# Replacements in a minibinder for an SRPBCC domain protein

The target is an SRPBCC domain-containing protein from Saccharomycetales.

Target sequence: MSNYSINTSIIINASPEKVREVFLDFSTYKEWSAFIQSIEPVKDNSINPGDNLNVGLSFEQEGTSITKLQPVILTNSATEFSWKGVLLSSYIFEGSHKFEFNPVQGDSNKTELVHSEQFAGALKYPLLYFIKDKTEKNFQRFNEAIKSRAETS

Starting binder sequence: NLEEFLRRVEELKEKYRDLVKLSKRNFREFLRKRERNFLESGDYSEEAKKKFIEEMKEMIEAFKEFLEFIKEMYEKDLEEIIEEFEREEEEQ

This is the structural model for those sequences.
């Protein structure tokens, strides 16, 4: 078990295909999303591995401050969407942010969404120690938001 | 109240002081490991030495930028504590 990760999960009463569809419908994030306020492809709606995204994060539930990053997509498949972001430089701190849309055994109308991040860089331990609790809570906020949207649309 | 405000400010200072201390320690360990790897590589050509020096400079500069980033985070968090205290004083 890596000490340099955040792992959350949630059961969603919608199929993996539906949950992924909601996740990829970036233009609707203002209607339902929490924590991840925006995801915008940089180039012509291209979302292939190696392409960049503009991502806006809100770490404060009641604040208006948005943290912007431009990660590189690592995976975009039927069961996984992930990207890699860098804080300042890859020598210092980088994170591999992952969403897995897993089928639930015996129920094609449910998804186990696994929402995780693995950290690397010289300062992965001190920064993770500093931010882990708040970041984990924000992952959970996103998980609840996408659950609500997928189950009601 | 003033007592709670002063406690929150002190807690914030300690949190960031600890972050900086831990970060400096981990960065030094990171640099030592890269120095050891270079020394154990067996390639001491002028090209390899120049590349290693340039990489060390890049890492040190990135760490300086990190320390400045942390200072900015501290100042923002402190400003938030001050604003909350001022709001509470106006409501009282």
């Amino acid at each position: 078990m890596s000490n340099y990760s955040i792992n959350t999960s949630i059961i969603i009463n919608a199929s993996p295909e539906k949950v992924r569809e909601v996740f990829l419908d970036f233009s609707t994030y203002k209607e339902w999303s929490a924590f991840i306020q925006s995801i915008e492809p940089v180039k012509d709606n291209s979302i292939n591995p190696g392409d960049n995204l503009n991502v806006g994060l809100s770490f404060e539930q009641e604040g208006t401050s948005i943290t912007k990053l431009q990660p590189v997509i690592l995976t975009n498949s039927a069961t996984e969407f992930s990207w890699k972001g860098v804080l300042l430089s890859s020598y210092i701190f980088e994170g591999s942010h992952k969403f897995e849309f897993n089928p639930v055994q015996g129920d094609s109308n449910k998804t186990e969404l696994v929402h995780s991040e693995q950290f690397a860089g010289a300062l992965k331990y001190p920064l993770l120690y500093f931010i882990k609790d708040k970041t984990e809570k924000n992952f959970q906020r996103f998980n609840e938001a996408i659950k609500s949207r997928a189950e009601t649309s | 109240n003033l007592e709670e405000f002063l406690r929150r400010v002190e807690e914030l200072k300690e949190k960031y002081r600890d972050l900086v201390k831990l970060s400096k320690r981990n960065f030094r360990e990171f640099l030592r490991k890269r120095e050891r790897n270079f020394l154990e590589s067996g390639d001491y050509s002028e090209e390899a030495k120049k590349k290693f020096i340039e990489e060390m400079k890049e890492m040190i500069e990135a760490f300086k930028e990190f320390l400045e980033f942390i200072k900015e985070m501290y100042e923002k968090d402190l400003e938030e504590i001050i604003e909350e205290f001022e709001r509470e004083e106006e409501e009282q």

All structures and outcomes here are computed predictions, not laboratory measurements.

## Binder residues facing the target's loops and helix

What follows from F to Y at position 30 and E to D at position 58 of the binder? F30 rests on target Y91 and A122, and E58 grazes Y91.

Prediction: Essentially no change, so the starting design remains the current lead. Y30 keeps only A122, while D58 settles against Y91, perhaps an even trade.

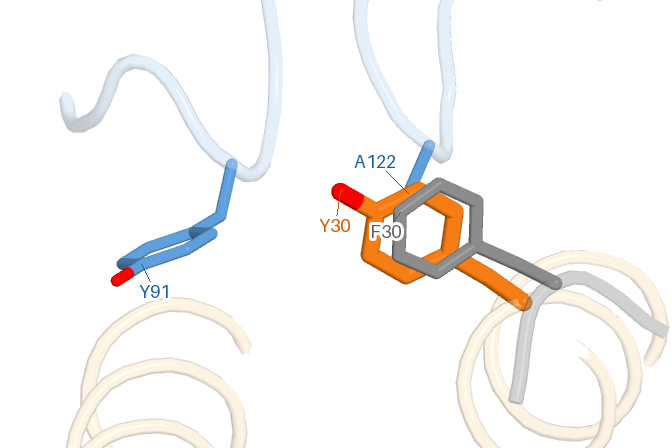
F to Y at position 30 near target Y91 and A122, with old side chains gray, new ones orange and target residues blue. Here and below, any dashes link polar atoms that lie close in one sampled model; the discussion ignores those that don't recur across predictions.

How does a variant fare with K to R at position 15, L to P at 19 and F to I at 66? K15 touches target F130, L19 touches P126 and F130, and F66 lies among L88, I92, L123 and L127.

Prediction: A large loss, with no reliable placement on the target. Proline may disrupt the first helix, and isoleucine may underfill the site of F66.

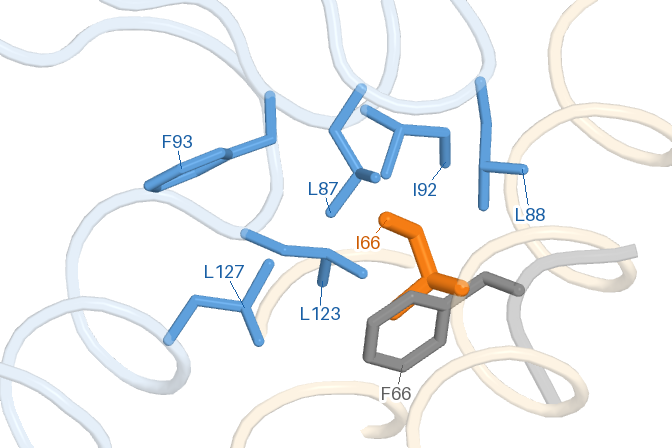
F to I at position 66, overlaid on the earlier pose, with target L88, I92, L123 and L127.

What about A to K at position 62 with F to W at 63? Both original residues meet target I92, and F63 also meets L123.

Prediction: A loss, and the binding pose is uncertain. A charge or a bulkier ring may fit this nonpolar patch poorly.

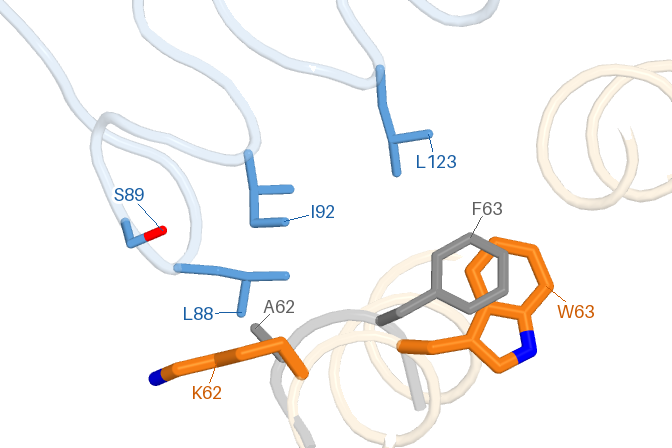
A to K at position 62 and F to W at 63, near target I92 and L123.

## Around target P126 and F130

What happens with L to M at position 22 and Y to F at 74? L22 lies against target Y125 and P126, while Y74 has no lasting contact.

Prediction: A gain makes this variant the current lead. M22 keeps both partners and adds Y129, plausibly through its longer reach. F74 makes no lasting contact either, though it could matter within the binder.

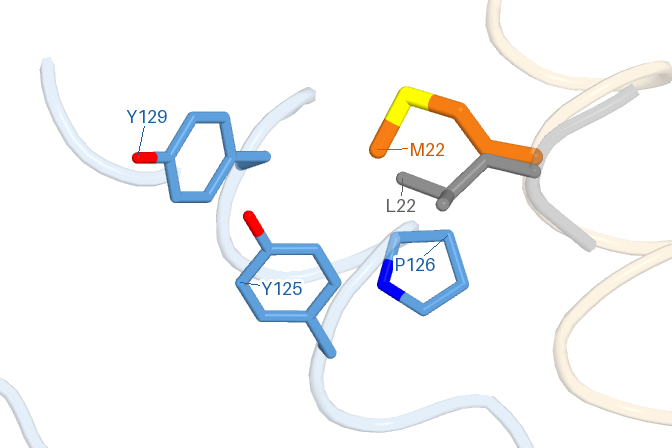
L to M at position 22, with target Y125, P126 and Y129.

Neither D77 nor E83 of the binder touches the target consistently. What comes of D to F at position 77 and E to R at 83?

Prediction: The pair brings a gain and is carried forward. F77 packs against target F130 and K134, probably burying nonpolar surface, while R83 only brushes G63. On the binder's first helix, L12 now reaches F130, K15 meets Y129 and D18 hydrogen-bonds to Y129, although S23 loses L123 and, on the second helix, F63 loses I92.

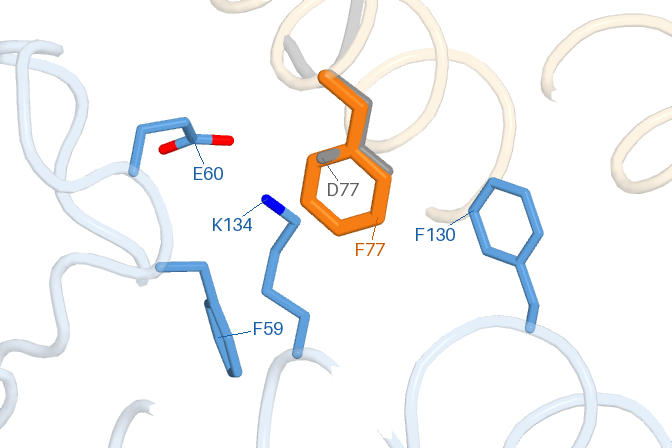
D to F at position 77, with the old binder overlaid on the new pose, near target F130 and K134.

How do L to F at position 19 and F to Y at 77 fare together? L19 contacts target P126 and F130, and F77 contacts F130 and K134.

Prediction: The loss is large, leaving no dependable pose. A rigid ring at 19 may crowd the target helix, or the hydroxyl at 77 may be costly to bury.

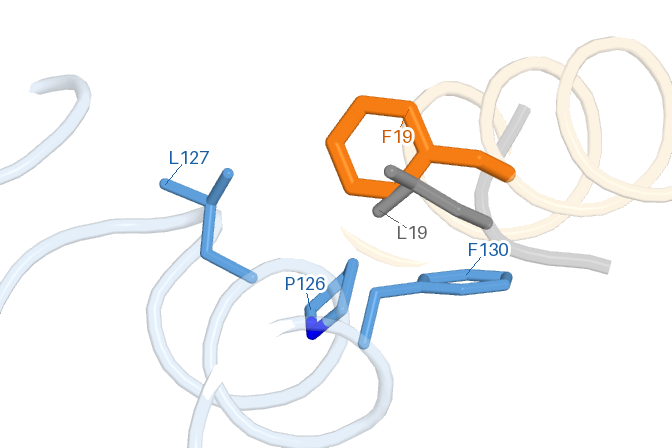
L to F at position 19, with target P126, L127 and F130.

From those same contacts, what if L to F at position 19 accompanies F to D at 77?

Prediction: A large loss. F19 adds target L127, but D77 has no stable partner, and the contacts that binder L12, K15 and D18 gained alongside F77 disappear. This suggests that the ring at 77 helps seat the first helix too.

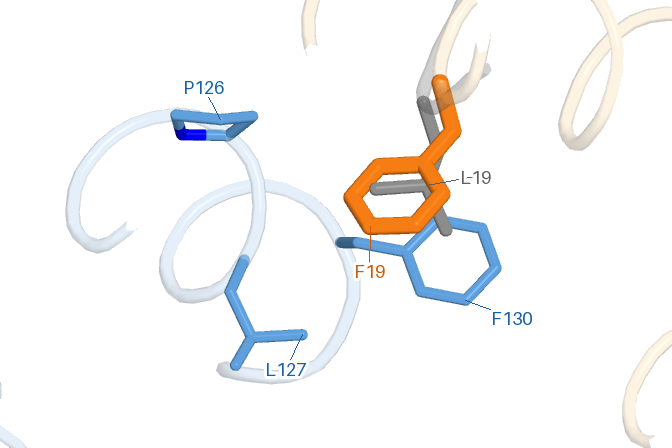
L to F at position 19 in this variant, beside target P126, L127 and F130.

What results from M to K at position 73, F to L at 77 and E to M at 80? M73 touches target I131, and F77 touches F130 and K134. E80 lies against E60, hydrogen-bonds to the Q61 backbone and forms a salt bridge with K134.

Prediction: This variant suffers a large loss. K73 just skims target S65 and T67, L77 and M80 make no lasting contact, and binder L12 and Y16 leave F130. Both lost packing and the lost charge pair probably contribute.

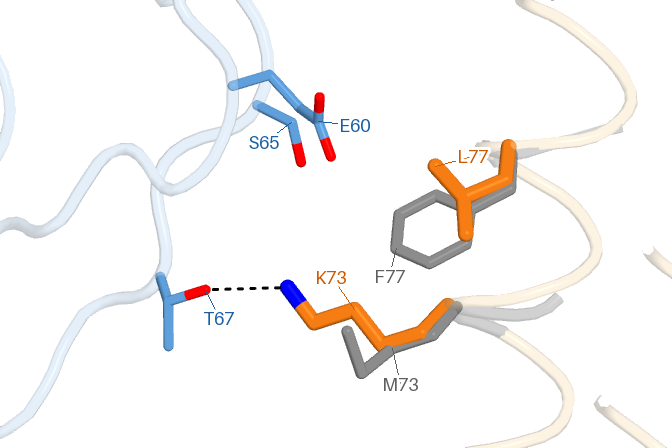
F to L at position 77 and M to K at 73, with the old binder overlaid on the new pose, near target E60, S65 and T67.

What about L to R at position 19, which faces target P126 and F130, plus F to Y at 30, which faces Y91 and A122?

Prediction: A large loss, without a trustworthy pose. Since Y30 appears tolerated earlier, the likelier cause is arginine's charge against a nonpolar surface.

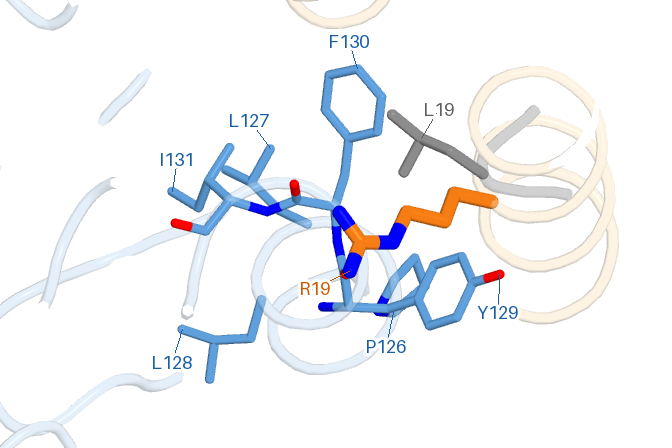
L to R at position 19, overlaid on the earlier pose, near target P126, L127 and F130.

How does L to E at position 19 fare with K to A at 76? L19 sits on target P126 and F130, and K76 hydrogen-bonds to S65.

Prediction: The outcome is a large loss. E19 keeps both partners and hydrogen-bonds to the L127 backbone, which may not repay burying a carboxylate. A76 gives up the S65 bond and only grazes E60.

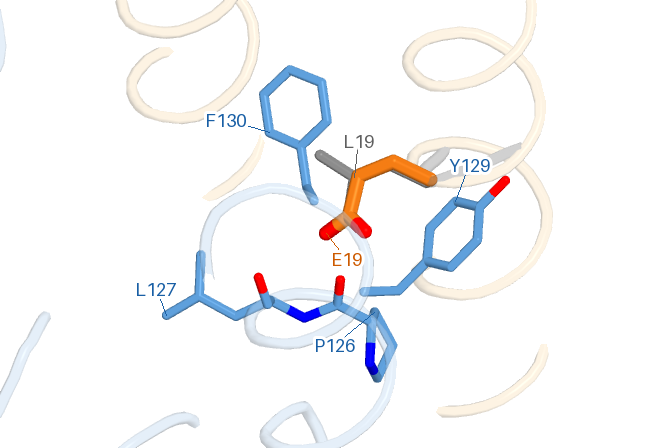
L to E at position 19, with target P126, L127 and F130.

## Across the nonpolar face, from target L87 to I131

What follows from M to F at position 59 and F to S at 66? M59 touches target Y91, while F66 spans L88, I92, L123 and L127.

Prediction: A large loss. F59 retains Y91, but S66 scarcely reaches L88, I92 and L123. Serine probably leaves a hollow that new contacts elsewhere cannot offset.

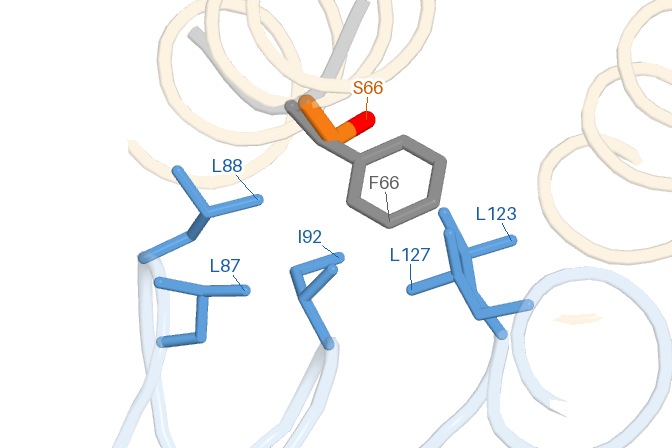
F to S at position 66, among target L88, I92, L123 and L127.

What happens with K to R at position 15, L to W at 19 and R to Y at 34? K15 meets target Y129 and F130, L19 meets P126 and F130, and R34 brushes Y91.

Prediction: Together they give a large loss and an unresolved pose. Tryptophan may be too bulky at 19, though no replacement is isolated.

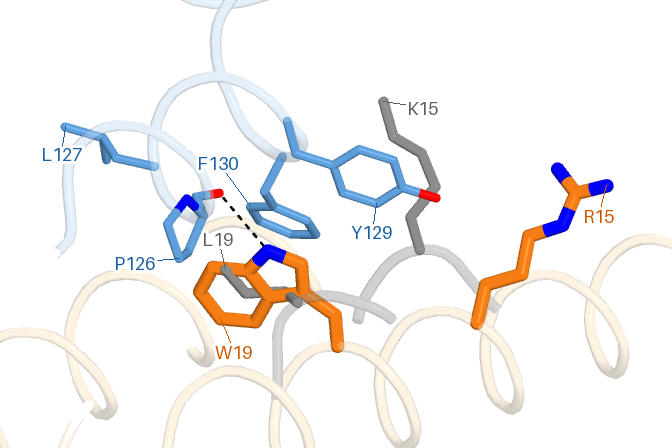
L to W at position 19 and K to R at 15, near target P126, Y129 and F130.

Binder K15 and F77 both touch target F130, with K15 also on Y129 and F77 on K134. What comes of K to A at position 15 and F to N at 77?

Prediction: A large loss, with no convincing placement. Both replacements shrink side chains around F130, presumably leaving its ring less covered.

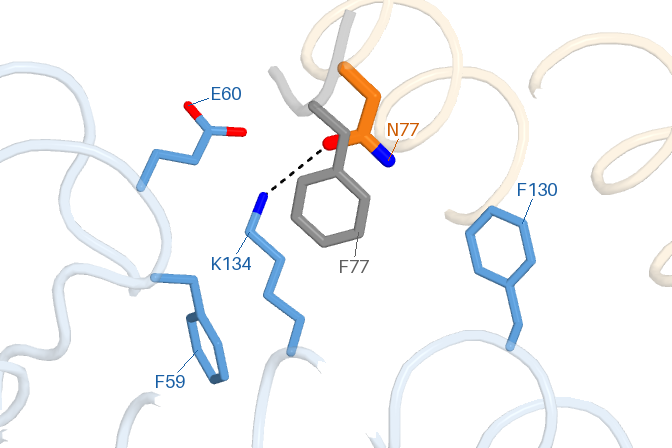
F to N at position 77, near target F130 and K134.

How do L to M at position 19 and M to L at 73 fare? L19 rests on target P126 and F130, and M73 on I131.

Prediction: This is a gain, and the variant becomes the current lead. M19 adds L127, L73 lightly touches target F59, T67, F130 and I131, and binder F74 reaches F130. F19 also reaches L127 in a losing variant, so that contact alone is no guarantee. Methionine's flexibility may give a better fit, but L73 could share the credit.

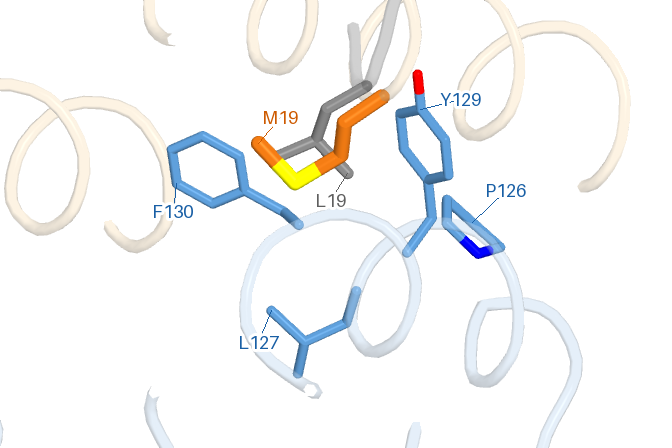
L to M at position 19, with target P126, L127 and F130.

What about S to W at position 23 and F to I at 69? S23 lies against target P126, and F69 against T67 and L87.

Prediction: The variant takes a large loss and has no reliable pose. Tryptophan may collide with the target helix, while isoleucine may fall short of the strands.

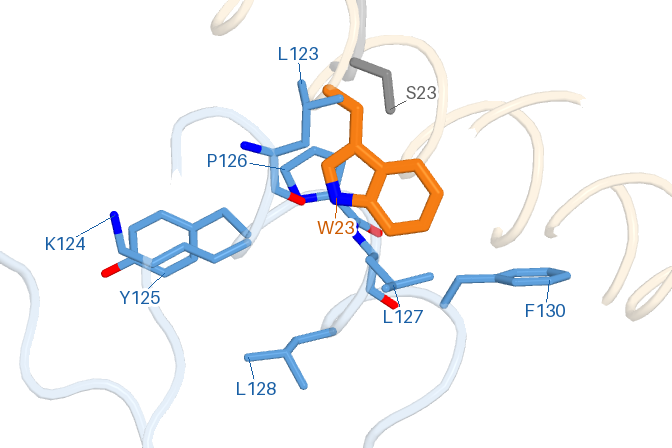
S to W at position 23, overlaid on the earlier pose, near target L123, Y125 and P126.

What results from E to Q at position 55, M to L at 59 and A to L at 62? In the current lead, E55 and M59 lack lasting target contacts, and A62 touches target L88.

Prediction: A gain, and all three replacements are kept. L59 packs against Y91 and L62 against I92, while Q55 stays off the target. Binder L73 also settles onto F130 and I131. The leucines plausibly fill out the packing along the target's loop.

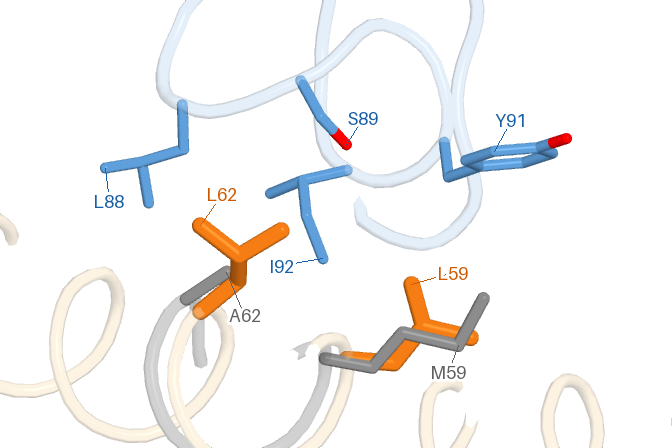
A to L at position 62 and M to L at 59, near target L88, Y91 and I92.

## The binding surface as a whole

That variant is the best overall, a large predicted gain over the start, with a confidently modelled interface.

Final binder sequence: NLEEFLRRVEELKEKYRDMVKMSKRNFREFLRKRERNFLESGDYSEEAKKKFIEQMKELIELFKEFLEFIKELFEKFLEEIIREFEREEEEQ

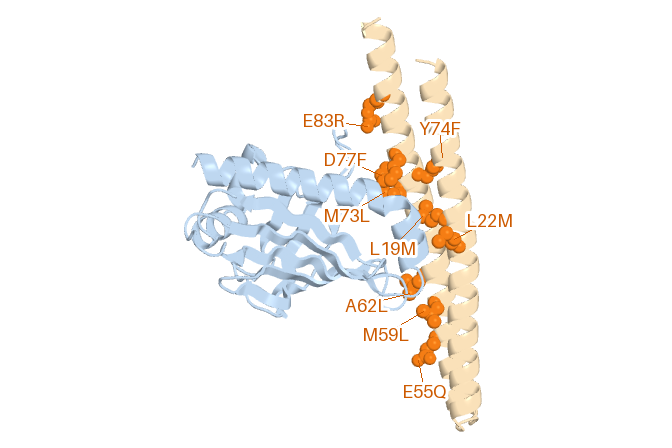
The final complex, with the target pale blue, the binder pale orange and side chains that differ from the start as orange spheres.

The predictions favor nonpolar cover for two target patches. At the target's helix, around P126, Y129, F130 and I131, they favor flexible methionines at binder positions 19 and 22, leucine at 73 and phenylalanine at 77. Around target L87, L88, Y91, I92 and L123, they favor phenylalanines at 63, 66 and 69 and leucines at 59 and 62. Polar contacts border these patches: binder D18 with target Y129, K76 with S65, E80 with K134 and R87 with E62.

They disfavor variants with proline, charge or an aromatic ring at 19, lysine at 62 or 73, tryptophan at 23 or 63, smaller residues at 66 or 69, or any tested substitute for F77. Because replacements always come in groups, each single-position preference remains an inference.